# Nanobody replacements against a Streptococcus DUF4325 domain-containing protein

Target sequence: MKRIELEFEDKTLIGLYGRSFGINVFDKQVKNEAKDESKVILVFPRYIETVGSSFAQGLLSEDLERFGYEYVRNKYQIVSETKGFEKQFWRGFVNE

Starting nanobody, numbered sequentially along the chain: DVQLVESGGGVVQPGGSLRLSCVASGYTSSIAVIGWYRQAPGKEREKVAHIFWDGRIRYADSAKGRFTISRDESKNTVYLQMNSLRPEDTAAYYCRAQSSTGPNSYWGQGTLVTVSS

Here is the predicted structure of the unmutated complex.
């Protein structure tokens, strides 16, 4: 099980928005470390308090497109100190 | 782009009040969250208060009970009402907006608040 602690250059960010931003974060911080892993923990920094549906979809879009929702939901665990963040992260995948 | 212009800073005695204004222009419909940061001399910039696009409001612990953030959508203006000011509130106050479509942040030039006897 691989633990990946996400980091953002702008520490003043409060929320994560935008599909392209999500794709970029995956490519830069997740793709290589998750490549051969069956389980991955994505840890979001405390300063990130919310996540938009497009960002979450962008972040996991490569795996989602190739293997579908059940694969992605089983592979990736979302961790944050912000209450309700994990629920918010996955919410966009259901409302498609 | 979004442009932000702050006003309302000044010098005030401890216990006093100030109201800061931040006028937003440009693509203001793309703002996901807007609010206030401050930076005191020798310190890192810190959150003060923010309003999200859905109306949720968050305050930093240092601001709770003393500061109130509000928004007038008809004027594209966000206010920070600061009451019971203390010398440790002395800082440059910055308006900041974050885009709903990407990682972009927009900053105003700042307005100075000095709390001294």
């Amino acid at each position: 099980m691989k633990r990946i602690e996400l980091e953002f250059e702008d520490k003043t960010l409060i929320g994560l928005y935008g599909r392209s931003f999500g794709i970029n974060v995956f490519d830069k911080q997740v793709k290589n470390e998750a490549k051969d892993e069956s389980k991955v923990i994505l840890v979001f920094p405390r300063y990130i308090e919310t996540v938009g549906s497009s960002f979450a979809q962008g972040l996991l879009s490569e795996d989602l497109e190739r293997f579908g929702y059940e694969y992605v939901r089983n592979k990736y665990q979302i961790v944050s100190e912000t209450k309700g963040f994990e629920k918010q992260f996955w919410r966009g995948f259901v409302n498609e | 782009d979004v442009q932000l212009v702050e006003s309302g800073g000044g010098v005030v005695q401890p216990g006093g009040s100030l109201r800061l204004s931040c006028v937003a222009s440009g693509y203001t419909s793309s703002i996901a969250v807007i609010g206030w940061y401050r930076q005191a001399p020798g310190k890192e910039r810190e959150k003060v208060a923010h309003i999200f696009w859905d109306g949720r409001i968050r305050y930093a612990d240092s601001a709770k009970g003393r500061f109130t953030i509000s928004r007038d959508e008809s004027k594209n203006t966000v206010y920070l009402q600061m009451n019971s000011l203390r010398p440790e509130d002395t800082a440059a106050y910055y308006c900041r907006a974050q885009s709903s479509t990407g990682p972009n942040s927009y900053w105003g030039q700042g307005t100075l608040v000095t709390v001294s006897s």

All structures and binding changes here are computed predictions, not laboratory measurements.

## His50→Tyr/Arg56→Asn/Thr101→Leu

In the nanobody's CDR2, His50 packs against the target's Ile14 and Arg56 grazes its Thr50, while Thr101 in CDR3 brushes its Tyr17 and Gly18. How does this mutant compare with the start?

Prediction: Computed binding goes up, making this the best design so far. Tyr50 keeps Ile14 and also packs against and hydrogen-bonds to the target's Glu49. Asn56 has no lasting contact and Leu101 stays peripheral, so tyrosine's longer reach is a plausible, though not isolated, cause.

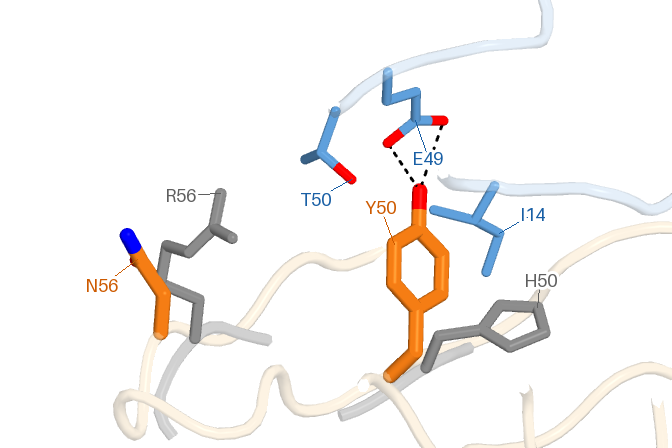
His50→Tyr/Arg56→Asn near the target's Ile14, Glu49 and Thr50, with old side chains gray, new ones orange and target residues blue. Only one of the repeated predictions is pictured each time, with dashes for its possible hydrogen bonds; a bond that most other predictions lack is treated as absent in the text.

## Phe52→Tyr

Phe52 in CDR2 rests on the target's Ile14 and Thr50. What does adding a hydroxyl do?

Prediction: The mutant is predicted to bind more weakly. Tyr52 keeps Thr50 and hydrogen-bonds to the target's Glu49 but leaves Ile14, suggesting that the nonpolar packing is worth more.

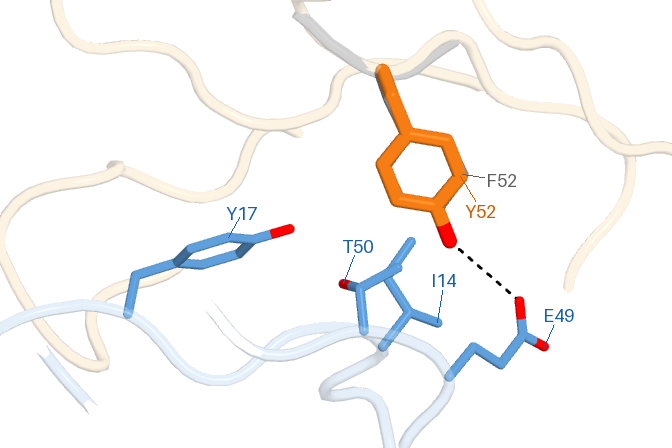
Phe52→Tyr beside the target's Ile14, Glu49 and Thr50.

## Val33→Ala/Arg96→Lys/Leu101→Phe

Arg96 in CDR3 forms a salt bridge with the target's Asp10 and hydrogen-bonds to its Thr12. Val33 in CDR1 and Leu101 make only glancing contacts. What follows from replacing all three?

Prediction: Predicted affinity is much lower. Lys96 holds Thr12 but loses the salt bridge, while Ala33 and Phe101 remain marginal. No single replacement can be blamed.

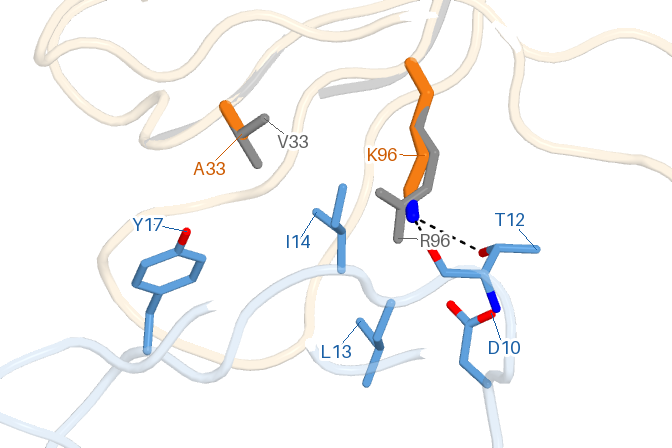
Arg96→Lys/Val33→Ala near the target's Asp10, Thr12 and Ile14.

## Arg96→Ala

What if Arg96, with its bonds to the target's Asp10 and Thr12, is trimmed to a methyl group?

Prediction: The replacement is computed to be favorable and is carried forward. Ala96 makes no stable contact, but framework Lys47 gains packing on the target's Thr12 and a hydrogen bond to its Leu13 backbone. The interface may resettle enough to compensate.

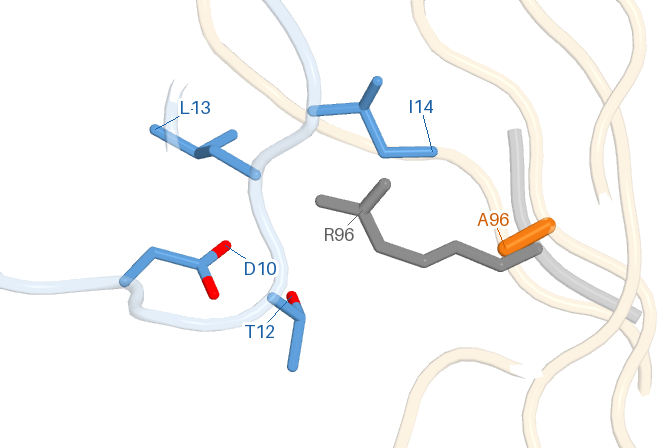
Arg96→Ala opposite the target's Asp10, Thr12 and Leu13.

## Tyr50→His/Gln98→Tyr/Leu101→Asp

Tyr50 engages the target's Ile14 and Glu49, Gln98 in CDR3 hydrogen-bonds to its Ile14 and Gly15 backbone, and Leu101 skims its Gly18. How does this combination fare?

Prediction: It is far less likely to bind, by the model, and has no reliable placement. Losing Gln98's amide, well suited to backbone bonding, may add to the loss of Tyr50.

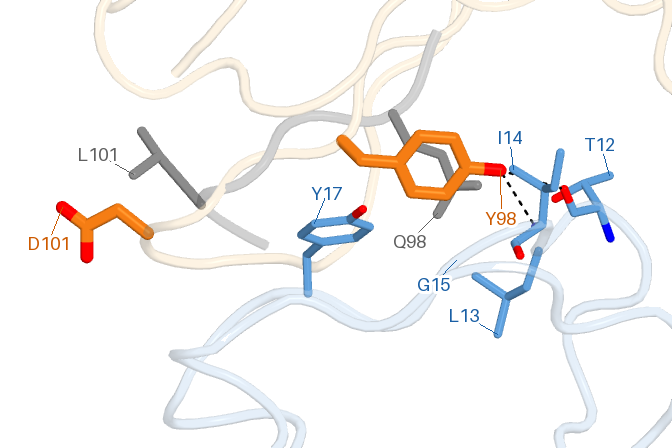
Gln98→Tyr/Leu101→Asp with the target's Ile14, Gly15 and Tyr17.

## Ala32→Lys/Ser100→Thr/Leu101→Gly/Ser105→Asn

Ala32 in CDR1 lies against the target's Tyr17, while the three CDR3 residues hardly reach the target. Does changing them matter?

Prediction: Computed binding is about the same, and the mutant is not kept. Lys32 still meets Tyr17, Thr100 forms a backbone hydrogen bond with the target's Gly18, and Asn105 bonds to its Thr12. Lys47 loses its Thr12 packing, perhaps offsetting these gains.

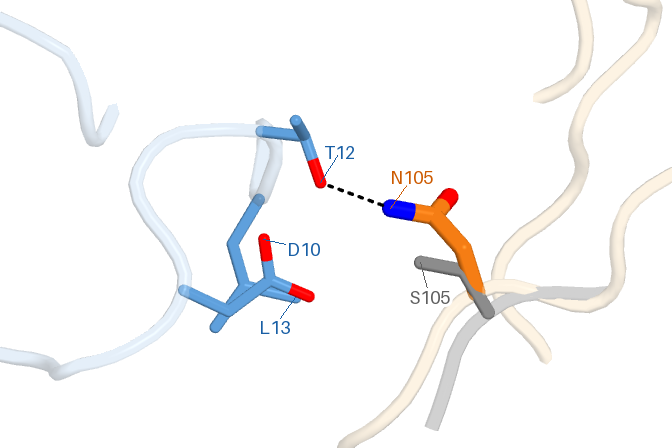
Ser105→Asn near the target's Asp10, Thr12 and Leu13.

## Tyr50→Phe/Arg58→Asn/Ser100→Phe/Leu101→Val

The target's Glu49 takes a hydrogen bond from Tyr50 and a salt bridge from Arg58 in CDR2. Ser100 and Leu101 sit loosely by its Gly18. What is the net effect?

Prediction: Computed binding goes down sharply. Phe50 keeps only Ile14, Asn58 offers Glu49 a neutral hydrogen bond, and Val33 and Lys47 lose contacts. Phe100 gains packing on the target's Tyr17, but the weaker hold on Glu49 probably outweighs it.

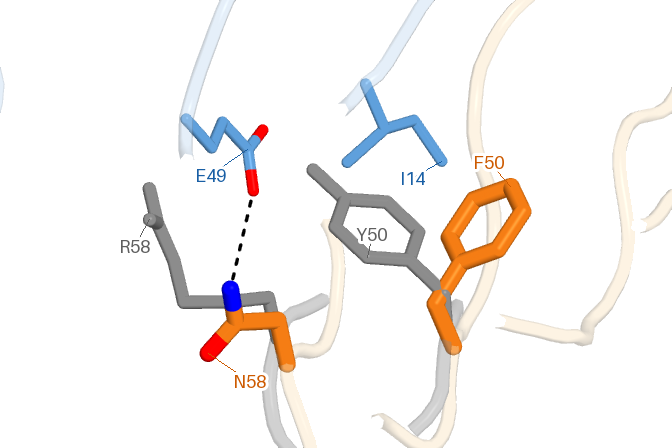
Tyr50→Phe/Arg58→Asn beside the target's Ile14 and Glu49.

## Gly102→Asn

Gly102 in CDR3 only brushes the target's Tyr17 and Gly18. What does a side chain here do?

Prediction: Predicted affinity is lower. Asn102 makes the same faint contacts, so these do not explain the drop.

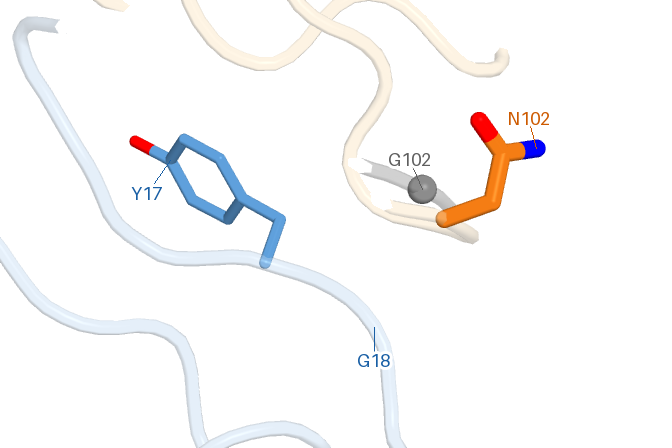
Gly102→Asn near the target's Tyr17 and Gly18.

## Ala96→Arg/Ser99→Glu/Ser100→Leu/Gly102→Asn

Ala96 has no stable partner, and the other three CDR3 residues graze the target's Tyr17. How do these replacements work together?

Prediction: The mutant is predicted to bind more tightly and becomes the best design so far. Arg96 regains the target's Asp10 and Thr12 and packs on its Leu13, which Gln98 releases. Leu100 packs on Tyr17, while Glu99 and Asn102 stay peripheral. Since alanine earlier beat arginine, and Asn102 alone was unfavorable, their value seems to depend on the surrounding loop.

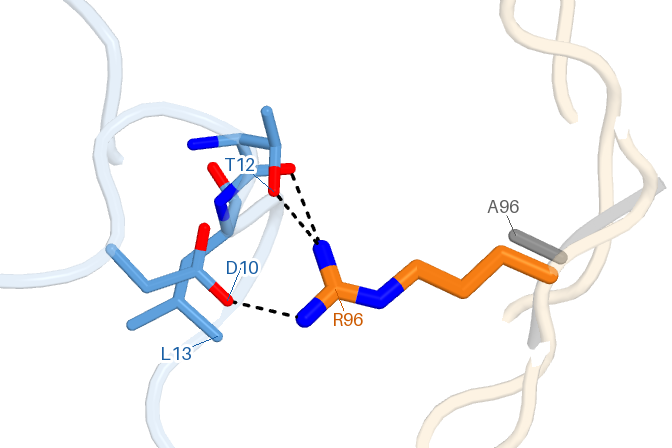
Ala96→Arg facing the target's Asp10, Thr12 and Leu13.

## Tyr50→Gly

Tyr50 spans the target's Ile14 and Glu49. What happens without its side chain?

Prediction: The replacement is computed to be strongly unfavorable, leaving no dependable pose. Glycine supplies neither ring nor hydroxyl, which likely removes a central anchor.

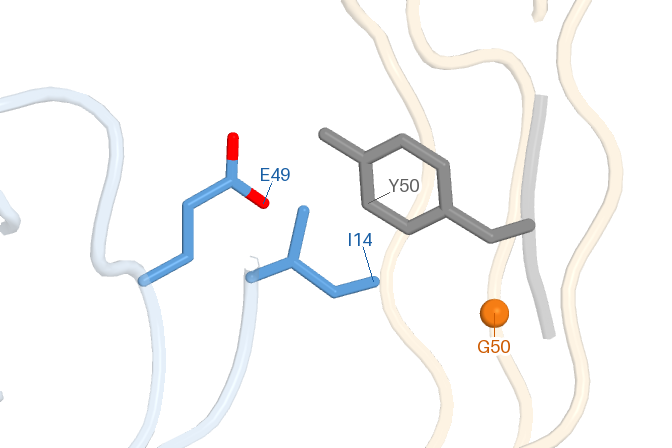
Tyr50→Gly opposite the target's Ile14 and Glu49.

## Tyr50→Trp/Arg58→Asn/Glu99→Phe/Leu101→Phe

Tyr50 and Arg58 both hold the target's Glu49, whereas Glu99 and Leu101 lie at the interface's edge. How does this more aromatic mutant do?

Prediction: Predicted affinity is far lower. Trp50 keeps tyrosine's contacts, but Asn58 reduces the salt bridge to a hydrogen bond, and neither phenylalanine gains a hold. Framework Tyr37 and Lys47 lose contacts, hinting at a shifted fit.

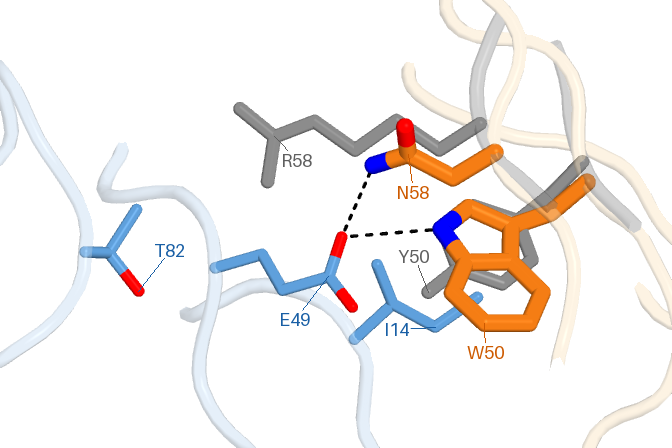
Tyr50→Trp/Arg58→Asn near the target's Ile14, Glu49 and Thr82.

## Ala32→Ile

Ala32 touches the target's Tyr17. What does a larger nonpolar residue bring?

Prediction: Computed binding goes down steeply, and the model cannot place the nanobody with confidence. Flexible lysine was tolerated here in an earlier mutant, so isoleucine's branching near the backbone may be the problem.

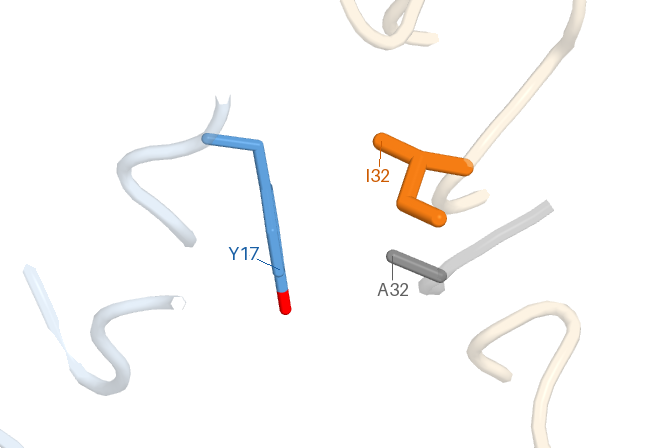
Ala32→Ile beside the target's Tyr17.

## Val33→Phe/Leu101→Asn/Asn102→Phe

Val33 now packs against the target's Ile14, while Leu101 and Asn102 skim its Gly18. What do these replacements yield?

Prediction: The mutant is much less likely to bind, by the model, with no convincing pose. Phe33 may crowd Ile14, though its effect is not isolated.

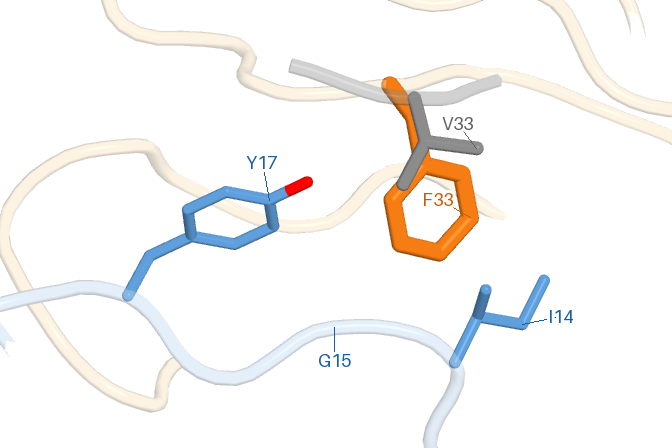
Val33→Phe near the target's Ile14, Gly15 and Tyr17.

## Leu100→Phe

Leu100 leans on the target's Tyr17. How does an aromatic ring compare?

Prediction: Predicted affinity is lower. Phe100 only grazes Tyr17. It did pack there in an earlier mutant, so leucine's advantage may be specific to this version of the loop.

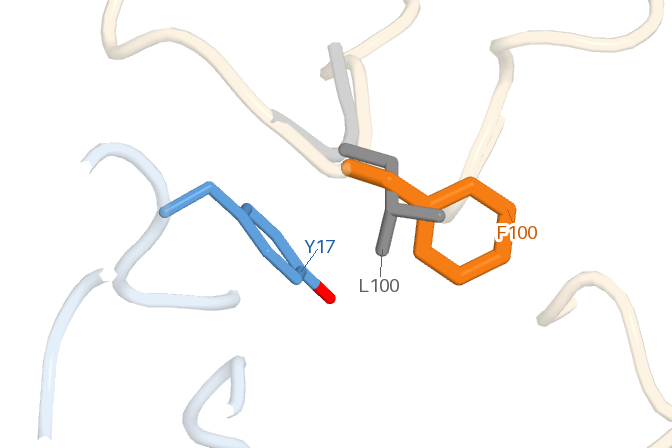
Leu100→Phe next to the target's Tyr17.

## Arg58→Lys/Leu100→Gln/Asn102→Ile

Arg58 pairs with the target's Glu49, Leu100 packs on its Tyr17, and Asn102 brushes that same ring. What happens when all three change?

Prediction: This mutant is predicted to bind much more weakly. Lys58 preserves the salt bridge and Ile102 stays marginal, but polar Gln100 loses the Tyr17 packing, a likely contributor.

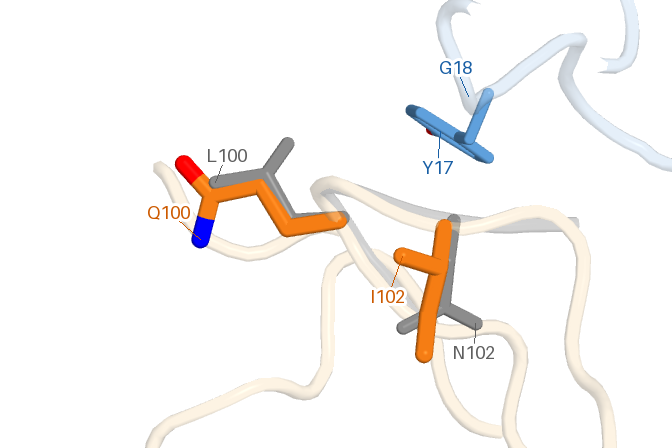
Leu100→Gln/Asn102→Ile by the target's Tyr17 and Gly18.

## Tyr50→Trp

Tyr50 packs on the target's Ile14 and hydrogen-bonds to its Glu49. What does tryptophan do on its own?

Prediction: The replacement is computed to be unfavorable. Trp50 packs on both residues without the hydrogen bond, and Lys47 loses its packing on the target's Thr12. As in the earlier tryptophan mutant, the bulkier ring may disturb its neighbors.

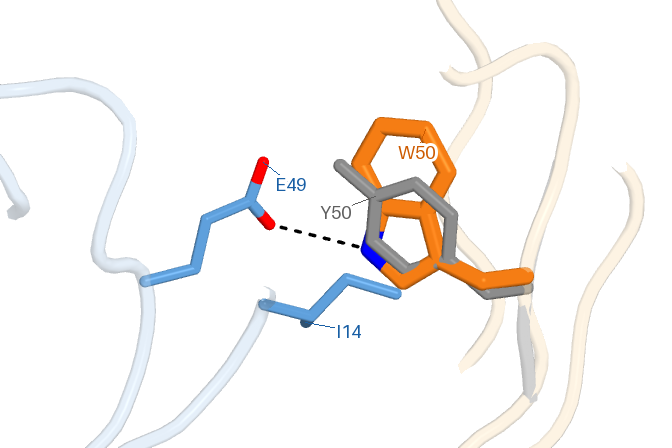
Tyr50→Trp against the target's Ile14 and Glu49.

## Tyr50→Ser/Phe52→Leu/Arg96→Pro/Leu100→Asn

Tyr50 and Phe52 cover the target's Ile14, Arg96 pairs with its Asp10, and Leu100 meets its Tyr17. How does the nanobody respond?

Prediction: Computed binding goes down greatly, and no trustworthy pose emerges. Stripping both rings from Ile14 probably contributes, and proline may distort the base of CDR3.

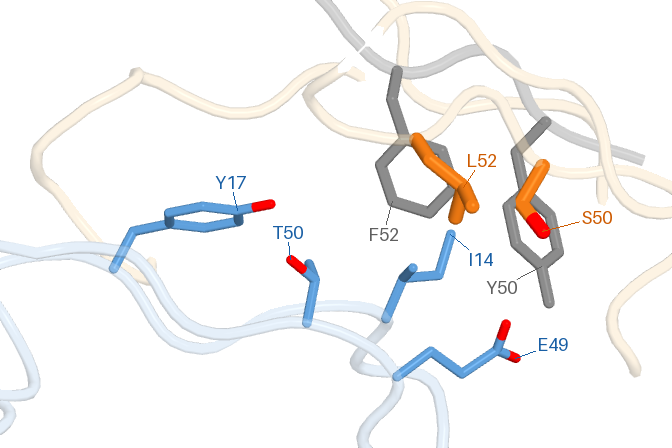
Phe52→Leu/Tyr50→Ser overlaid on the earlier design's pose, with the target's Ile14, Glu49 and Thr50.

## Ala32→Ile/Phe52→Met/Arg58→Thr/Gln98→Tyr

Ala32 touches the target's Tyr17, Phe52 its Ile14 and Thr50, Arg58 its Glu49, and Gln98 its backbone at Ile14 and Gly15. What comes of this set?

Prediction: The set is computed to be highly unfavorable, and the pose is uncertain. Ile32 alone has a similar effect, so little can be learned about the other three.

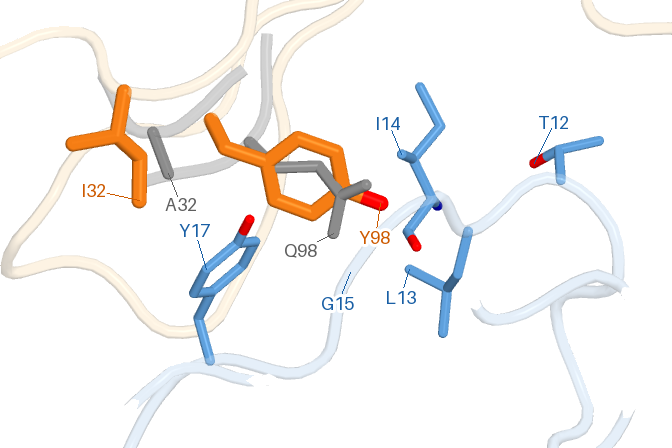
Gln98→Tyr/Ala32→Ile overlaid on the earlier design's pose, with the target's Ile14, Gly15 and Tyr17.

## Val33→Lys/Tyr50→Ile/Leu101→Ile/Pro103→Ala

Val33 and Tyr50 contact the target's Ile14, Leu101 is peripheral, and Pro103 in CDR3 rests on the target's Phe21. Where does this mutant stand?

Prediction: It is far less likely to bind, by the model, which finds no secure placement. A charge beside nonpolar Ile14 and the loss of two packing rings could each contribute.

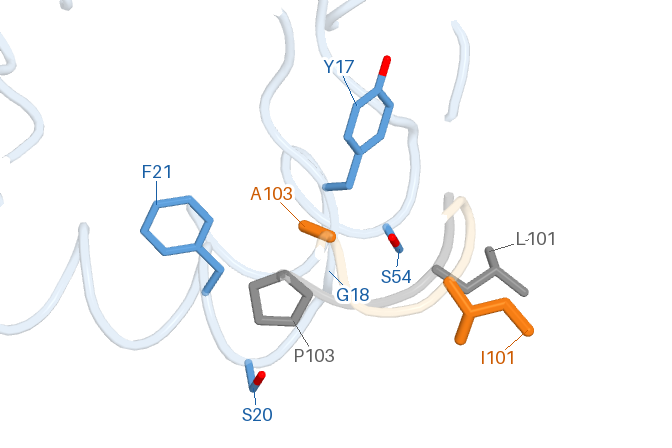
Pro103→Ala/Leu101→Ile overlaid on the earlier design's pose, with the target's Tyr17, Gly18 and Phe21.

## The overall best design

The best design carries His50→Tyr/Arg56→Asn/Ser99→Glu/Ser100→Leu/Thr101→Leu/Gly102→Asn, with Arg96 restored. Its predicted affinity is far higher than the start's, and its modelled interface is confident.

Final sequence: DVQLVESGGGVVQPGGSLRLSCVASGYTSSIAVIGWYRQAPGKEREKVAYIFWDGNIRYADSAKGRFTISRDESKNTVYLQMNSLRPEDTAAYYCRAQELLNPNSYWGQGTLVTVSS

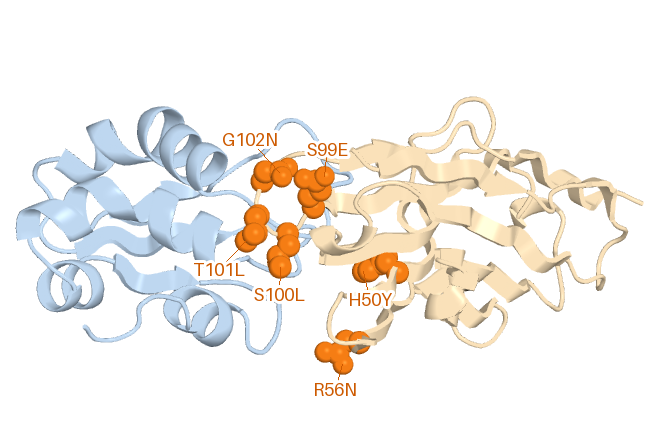
The final complex, with the target pale blue, the nanobody pale orange and side chains that differ from the start as orange spheres.

## What this target wants from a binder

The predictions favor nonpolar cover for the target's Ile14, supplied by the nanobody's Val33, Tyr37, Tyr50 and Phe52. The target's acidic Glu49 suits Tyr50's hydroxyl and the positive charges of Lys47 and Arg58.

Along the target's Thr12 to Gly15, they favor hydrogen bonds to the backbone, here from Tyr37, Lys47, Arg96 and Gln98. Arg96 also pairs with the target's Asp10, though its benefit appears to depend on context. The target's Tyr17 is well met by small Ala32 and aliphatic Leu100, and its Phe21 by Pro103.

They disfavor isoleucine at binder position 32, glycine or tryptophan at 50, tyrosine at 52 and, in the final loop, phenylalanine at 100. Every mutant replacing Arg58 or Gln98 also fares poorly, though always alongside other replacements. Extra bulk or a new hydrogen bond is not predicted to help when it costs existing packing.